Nanobody edits against a DUF86 domain-containing protein

Target, from Candidatus Berkelbacteria: MKKNDVIFLEDIIEAVEKIEKFCRGFNSRKFYNNDLIQSAVIRQFEILGEAINHLSSEIKEKHSGINWARAVSFRNILIHGYKEIDYQIVWKTVKTDLPTLKSQVKQILTK

Starting nanobody, numbered sequentially along the chain: QVQLVESGGGSVQAGGSLRLSCVASGDTDDIIGMGWFRQAPGKEREGVAALTVVLGNTYYADSVKGRFTVSLDNAKNTVYLQMNSLKPEDTALYYCAAILPGGGDVRYPENYNYWGQGTQVTVSA

Predicted complex (target, then binder):
Amino acid sequence: MKKNDVIFLEDIIEAVEKIEKFCRGFNSRKFYNNDLIQSAVIRQFEILGEAINHLSSEIKEKHSGINWARAVSFRNILIHGYKEIDYQIVWKTVKTDLPTLKSQVKQILTK
Amino acid sequence: QVQLVESGGGSVQAGGSLRLSCVASGDTDDIIGMGWFRQAPGKEREGVAALTVVLGNTYYADSVKGRFTVSLDNAKNTVYLQMNSLKPEDTALYYCAAILPGGGDVRYPENYNYWGQGTQVTVSA
Repeated sequence: MKKNDVIFLEDIIEAVEKIEKFCRGFNSRKFYNNDLIQSAVIRQFEILGEAINHLSSEIKEKHSGINWARAVSFRNILIHGYKEIDYQIVWKTVKTDLPTLKSQVKQILTK
Repeated sequence: QVQLVESGGGSVQAGGSLRLSCVASGDTDDIIGMGWFRQAPGKEREGVAALTVVLGNTYYADSVKGRFTVSLDNAKNTVYLQMNSLKPEDTALYYCAAILPGGGDVRYPENYNYWGQGTQVTVSA
């Protein structure tokens, strides 16, 4: 694992942890009604995607259970209709995909 | 409510292959993760493979990496487990499970809300 990969893996974890912090105490209804939190969460997904773009191809190939490409393009996946963000998909991602991703990335760092 | 029905189990000789299917019905739009678990006689239930629905991240137990592949067909509400190079140690009752809102890491069985009845896989030497 290249030394720079450690930095970007840690940035991925930090982005996930910020999203978790922003959403603490929320349910889906509160999330759908809070433009400020929605914007903060979307920004962290962009930061997460940039961190992934900096990872070496070697680390991504070794850990192919993570869909790195889909995580990078996630903001584009969110857009439905007339380029409006589907916050139902964002919420679903926050509740299952992000905890799973954080655990997978932490495992990379412990080796 | 979600119902999960597994199929595709059976008996095969070591080195063989099986493909398990799990059809989800009911409130399937709420499913955010799906997994396969197994339980051999006298052992605790263990995670085999799982995926997240939105990002498509997959997890595999170390004992099955490179041999098993989990996949999802959203159009059919069906999750698959392709099992190749089967070993006698893979003999178990295989369960499909689904995560609904409430969420959690797909690796942990306590995060799963709905479970199928299981399909038996038997691998003979």

Every structure and binding effect here is a computed estimate, presumably reasonable but never measured.

1. Q: What does D29E+G104S do to the starting design, the first template? Binder D29 in CDR1 and G104 in CDR3 hydrogen-bond through their backbones to target K92 and K95, respectively. A: The variant is predicted to bind more weakly. Its placement is uncertain, and neither edit can be singled out.

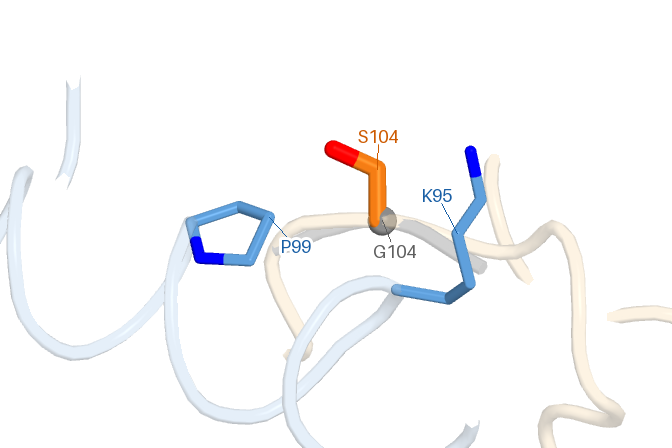
G104S near target K95 and P99, with old side chains gray, new ones orange and target residues blue. Here and below, any dashes link polar atoms that lie close in one sampled model; the text follows the consensus of the predictions, so the two can differ.

2. Q: How does T58V+G104S fare? Binder T58 in CDR2 hydrogen-bonds to target G65 and Q104, and binder G104 to target K95. A: It ranks lower, with no reliable binding position. Valine lacks threonine's hydroxyl, but G104S recurs here, and the backbone at that site may need glycine's flexibility.

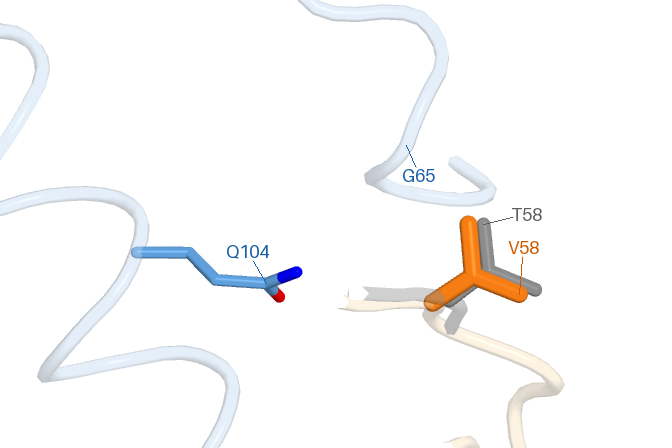
T58V near target G65 and Q104.

3. Q: What about G103S+V106F in CDR3? Binder G103 grazes target K95 and T96, while V106 rests against target T100 and makes a backbone hydrogen bond to it. A: Predicted binding is much weaker. The model cannot settle on a placement; either larger side chain might crowd the loop.

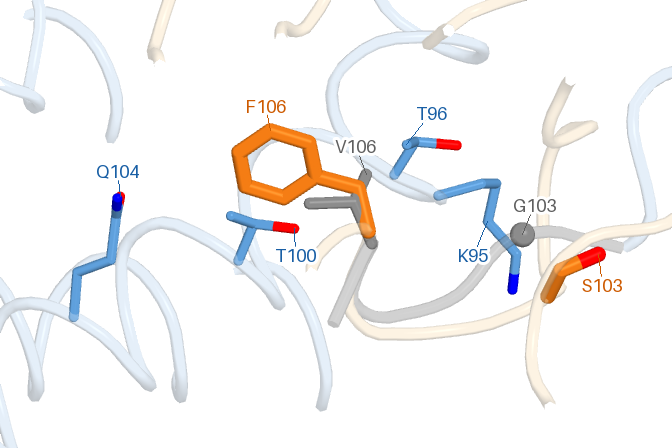
G103S+V106F near target K95, T96, T100 and Q104.

4. Q: What follows from I99L, where the binder's CDR3 isoleucine just brushes target T96? A: The variant ranks lower and has no dependable pose. So light a contact does not explain this; isoleucine's branching may help shape the loop.

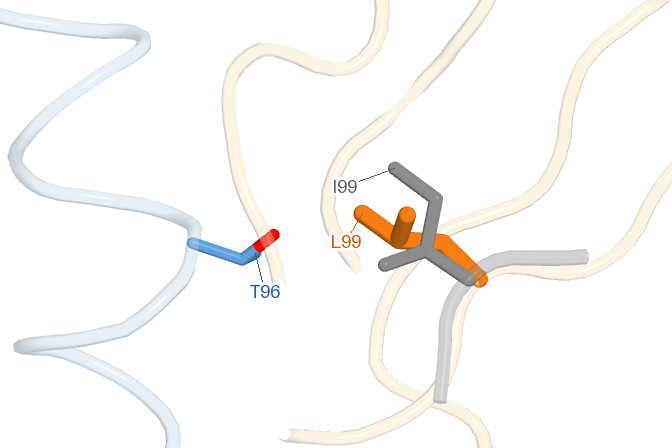
I99L near target T96.

5. Q: What does L55K do? Binder L55 in CDR2 nestles against target F74, T93 and D97, with backbone hydrogen bonds to N67 and D97. A: It is predicted to bind far more weakly, and its position is unresolved. Despite the nearby aspartate, a charged lysine probably suits this partly nonpolar pocket poorly.

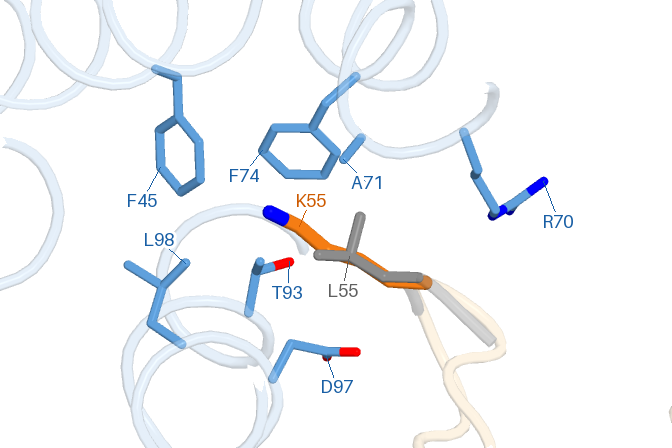
L55K overlaid on the template's pose, near target R70, A71, F74, T93 and D97.

6. Q: How does N57R+G104N compare? Binder N57 in CDR2 touches target I66 and hydrogen-bonds to the N67 backbone, while binder G104 bonds to the target K95 backbone. A: The pair ranks far lower. No trustworthy pose emerges, and arginine's bulk, the loss of glycine or both could be responsible.

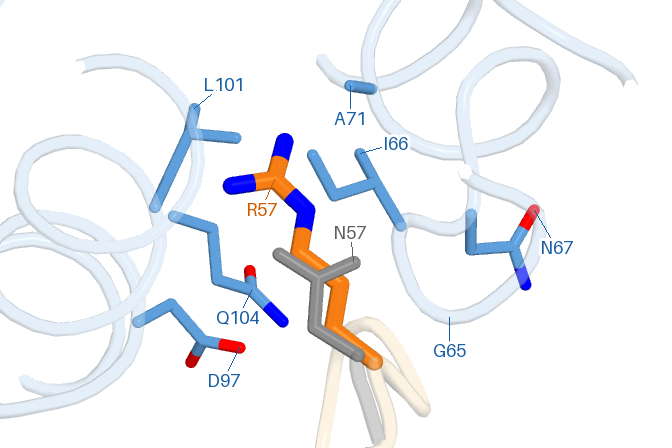
N57R overlaid on the template's pose, near target G65, I66, N67 and Q104.

7. Q: What happens with D105V, where the binder's CDR3 aspartate hydrogen-bonds to target S103? A: This variant is predicted to bind more tightly and becomes the template. Valine lies against target P99, T100 and S103, and binder T52 gains contact with target T96. The added nonpolar contact plausibly outweighs the hydrogen bonds to S103 that binder D105 and R107 give up.

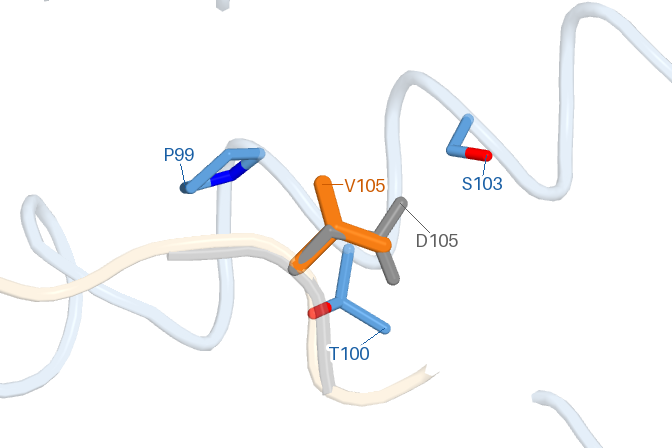
D105V near target P99, T100 and S103.

8. Q: What does T58A do, given that binder T58 bonds to target G65 through both side chain and backbone, and to Q104 through its backbone? A: The ranking is about unchanged, so the template keeps threonine. Alanine retains the backbone bonds, and binder G104 gains one to target T96. The hydroxyl appears dispensable, making its loss an unlikely explanation for variant 2.

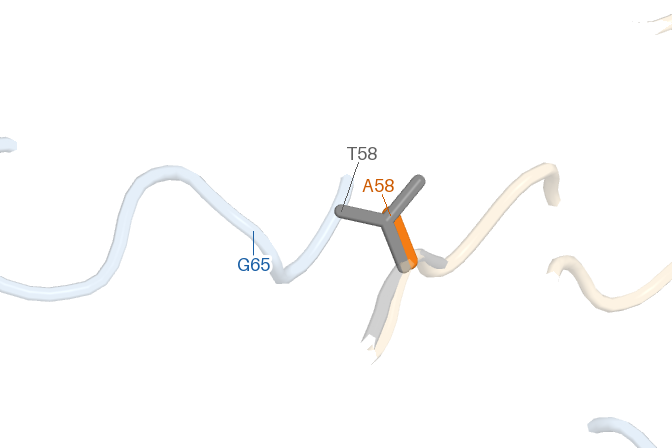
T58A near target G65.

9. Q: How does L55I+V106L fare? Binder L55 now sits among target R70, A71, F74, T93 and D97, and V106 against target T100. A: Much weaker binding is predicted, with no clear placement. Both edits stay hydrophobic, which suggests that shape matters at one or both sites.

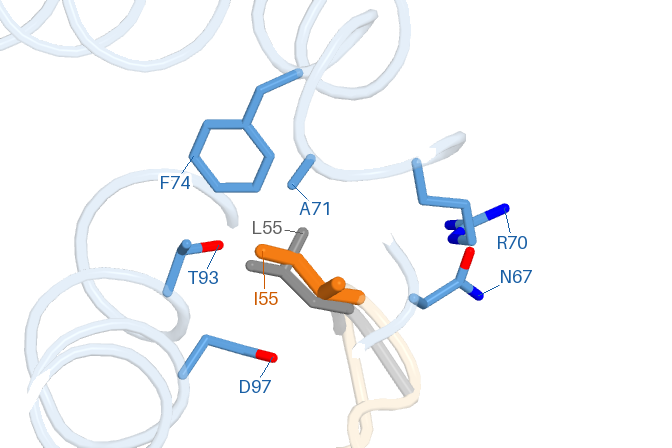
L55I near target N67, R70, A71, F74, T93 and D97.

10. Q: What about L55Q, at the same binder leucine beside target A71, F74 and T93? A: It ranks far lower and cannot be placed reliably. Glutamine is neutral, so charge alone seems not to explain the lysine result. The pocket probably favors leucine's nonpolar surface.

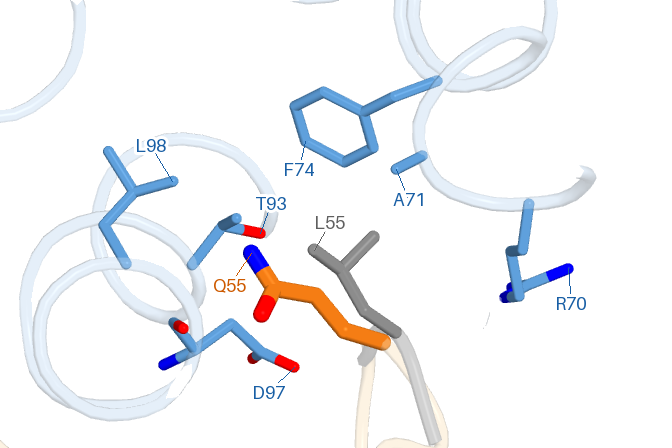
L55Q overlaid on the template's pose, near target R70, A71, F74, T93 and D97.

11. Q: What follows from I32L in CDR1, where the binder's isoleucine touches target K92, K95 and T96? A: Predicted binding tightens, and L32 joins V105 in the template. Leucine keeps K92 and T96 but leaves K95, while binder V54 and G104 gain backbone hydrogen bonds to target D97 and T96, respectively. The benefit may come from the neighboring loops settling more favorably.

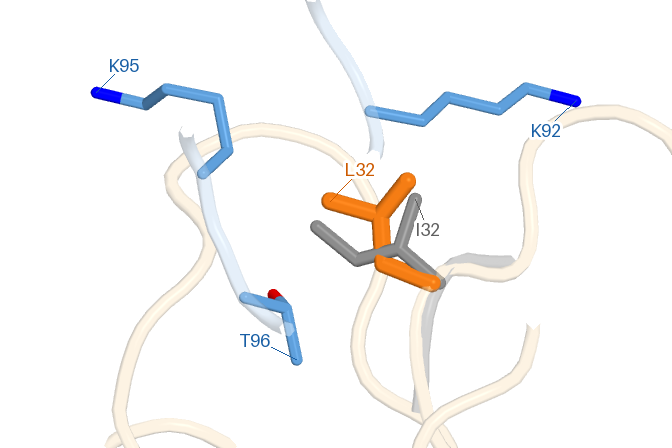
I32L near target K92, K95 and T96.

12. Q: What does G103Y do, where the binder's glycine only skims target K95 and T96? A: The variant ranks lower. Tyrosine hydrogen-bonds to target E20 and leans on K95 and P99, but binder G104 loses its bond to target T96. The new contacts may come at the cost of a loop shape that glycine allows.

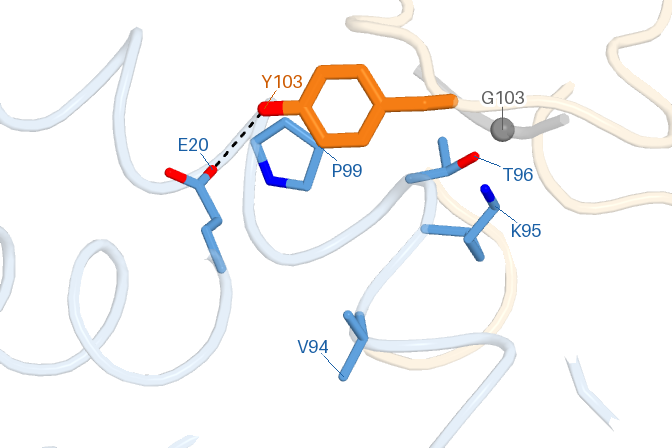
G103Y near target E20, K95, T96 and P99.

13. Q: How does L32W+R107H compare? Binder L32 touches target K92 and T96, while R107 in CDR3 has no lasting contact. A: The pair ranks higher, and both edits enter the template. Tryptophan lies against target K92 and K95, and histidine hydrogen-bonds to target S103. Binder V54 adds contact with target K92 and D97, while binder T52 and G104 let go of target T96. An aromatic ring plausibly suits the lysines' long carbon chains, though either edit could supply the gain.

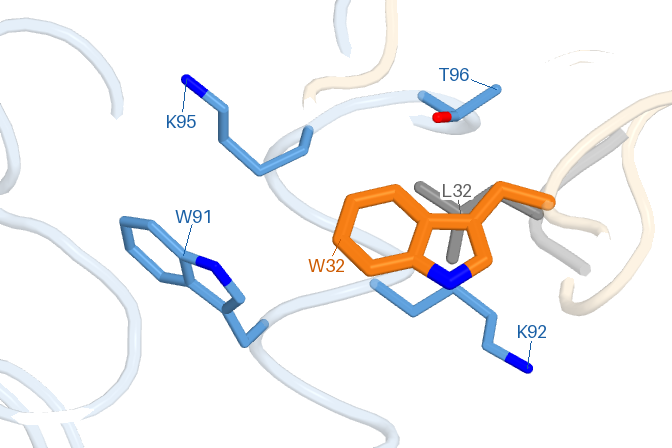
L32W near target W91, K92, K95 and T96.

14. Q: What happens with G56L+V106L? Binder G56 in CDR2 lightly touches target G65, N67 and D97, and V106 meets target T100. A: The variant is predicted to bind far more weakly, and its pose is doubtful. Leucine may crowd the CDR2 turn, but V106L also features in variant 9 and remains a suspect.

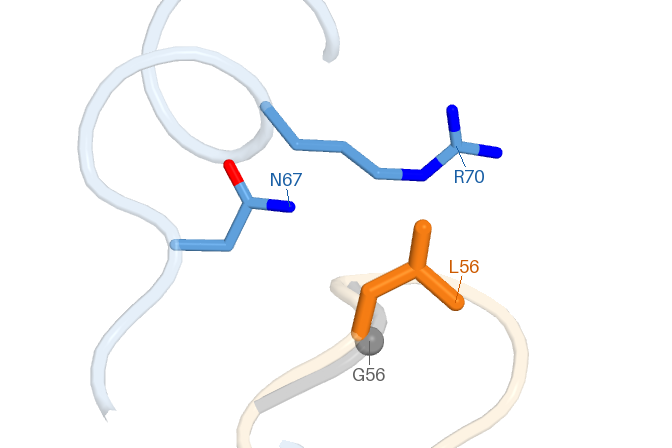
G56L near target N67 and R70.

15. Q: What does V105E do, with the binder's valine resting on target P99 and T100? A: It ranks lower. Glutamate keeps only P99, and binder L55 loses its backbone bond to target N67. The longer acid probably gives up valine's fit without forming aspartate's bond to target S103.

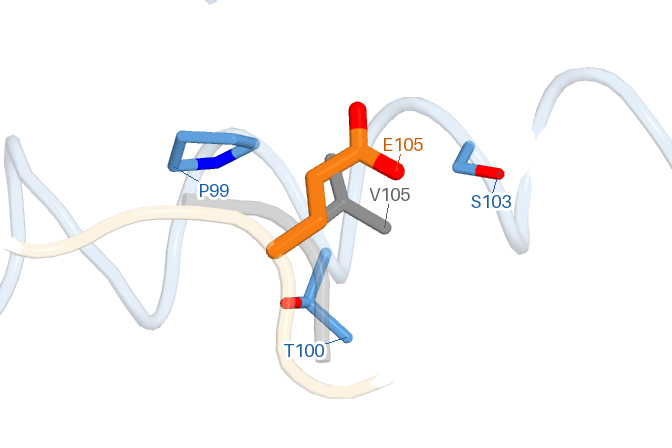
V105E near target P99, T100 and S103.

16. Q: How does D29F+V105D fare? Binder D29 by now only grazes target K92, and V105 sits against target P99 and T100. A: Tighter binding is predicted, and both edits are kept. Phenylalanine lies along target K92 and makes a backbone hydrogen bond to it. Aspartate touches target P99 and bonds to S103, which binder H107 releases. Binder G104 regains its bond to target T96, while L55 loses target N67 and R70. Since valine outranked aspartate in variant 7, F29 may drive the gain, but neither edit is tested alone in this template.

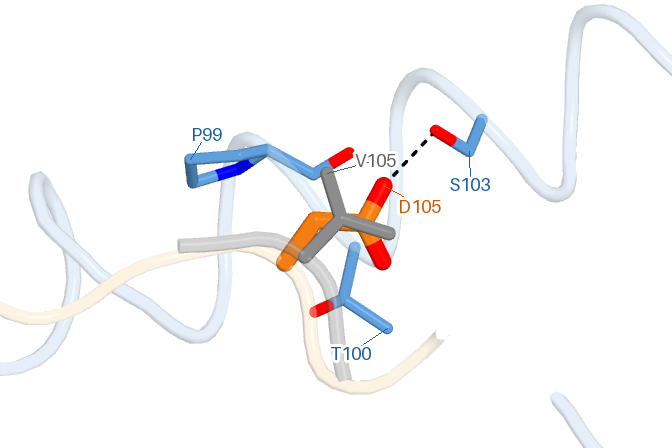
V105D near target P99, T100 and S103.

Variant 16 is the best overall. It carries D29F+I32W+R107H relative to the start, with position 105 back to aspartate, and ranks far higher, with a confidently modelled interface.

Its sequence: QVQLVESGGGSVQAGGSLRLSCVASGDTFDIWGMGWFRQAPGKEREGVAALTVVLGNTYYADSVKGRFTVSLDNAKNTVYLQMNSLKPEDTALYYCAAILPGGGDVHYPENYNYWGQGTQVTVSA

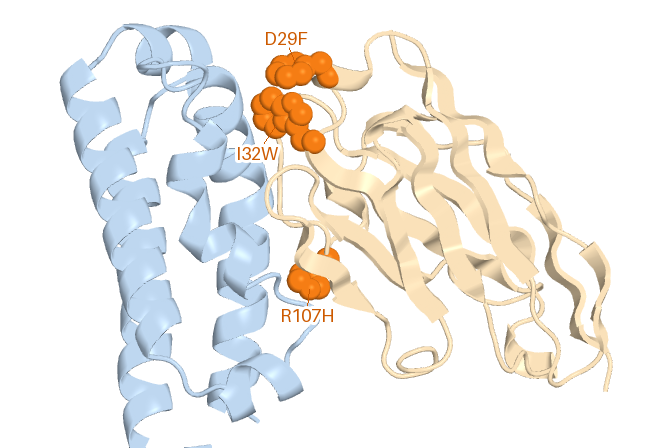
The whole final complex, with the target pale blue, the binder pale orange and side chains that differ from the start as orange spheres.

What does this target want from a binder? In CDR2, the predictions favor leucine at 55, beside target F74 and T93, and disfavor lysine or glutamine there. Binder V54 adds nonpolar contact with target F74 and I89, while the small polar T52 and N57 hydrogen-bond to target D97 and N67, respectively. Position 58 works mainly through its backbone and accepts threonine or alanine.

In CDR1, the favored design sets aromatic rings at 29 and 32 against target K92, with W32 also reaching K95, although each arrives with a second edit.

In CDR3, the predictions favor a short side chain at 105 near target P99 and S103: valine or, alongside F29, aspartate, but not glutamate. Histidine at 107 ends up against target Q104. They also favor keeping binder I99 and avoiding tyrosine at 103. Enlarging binder G56, N57, G104 or V106 looks risky, though that evidence comes only from paired edits.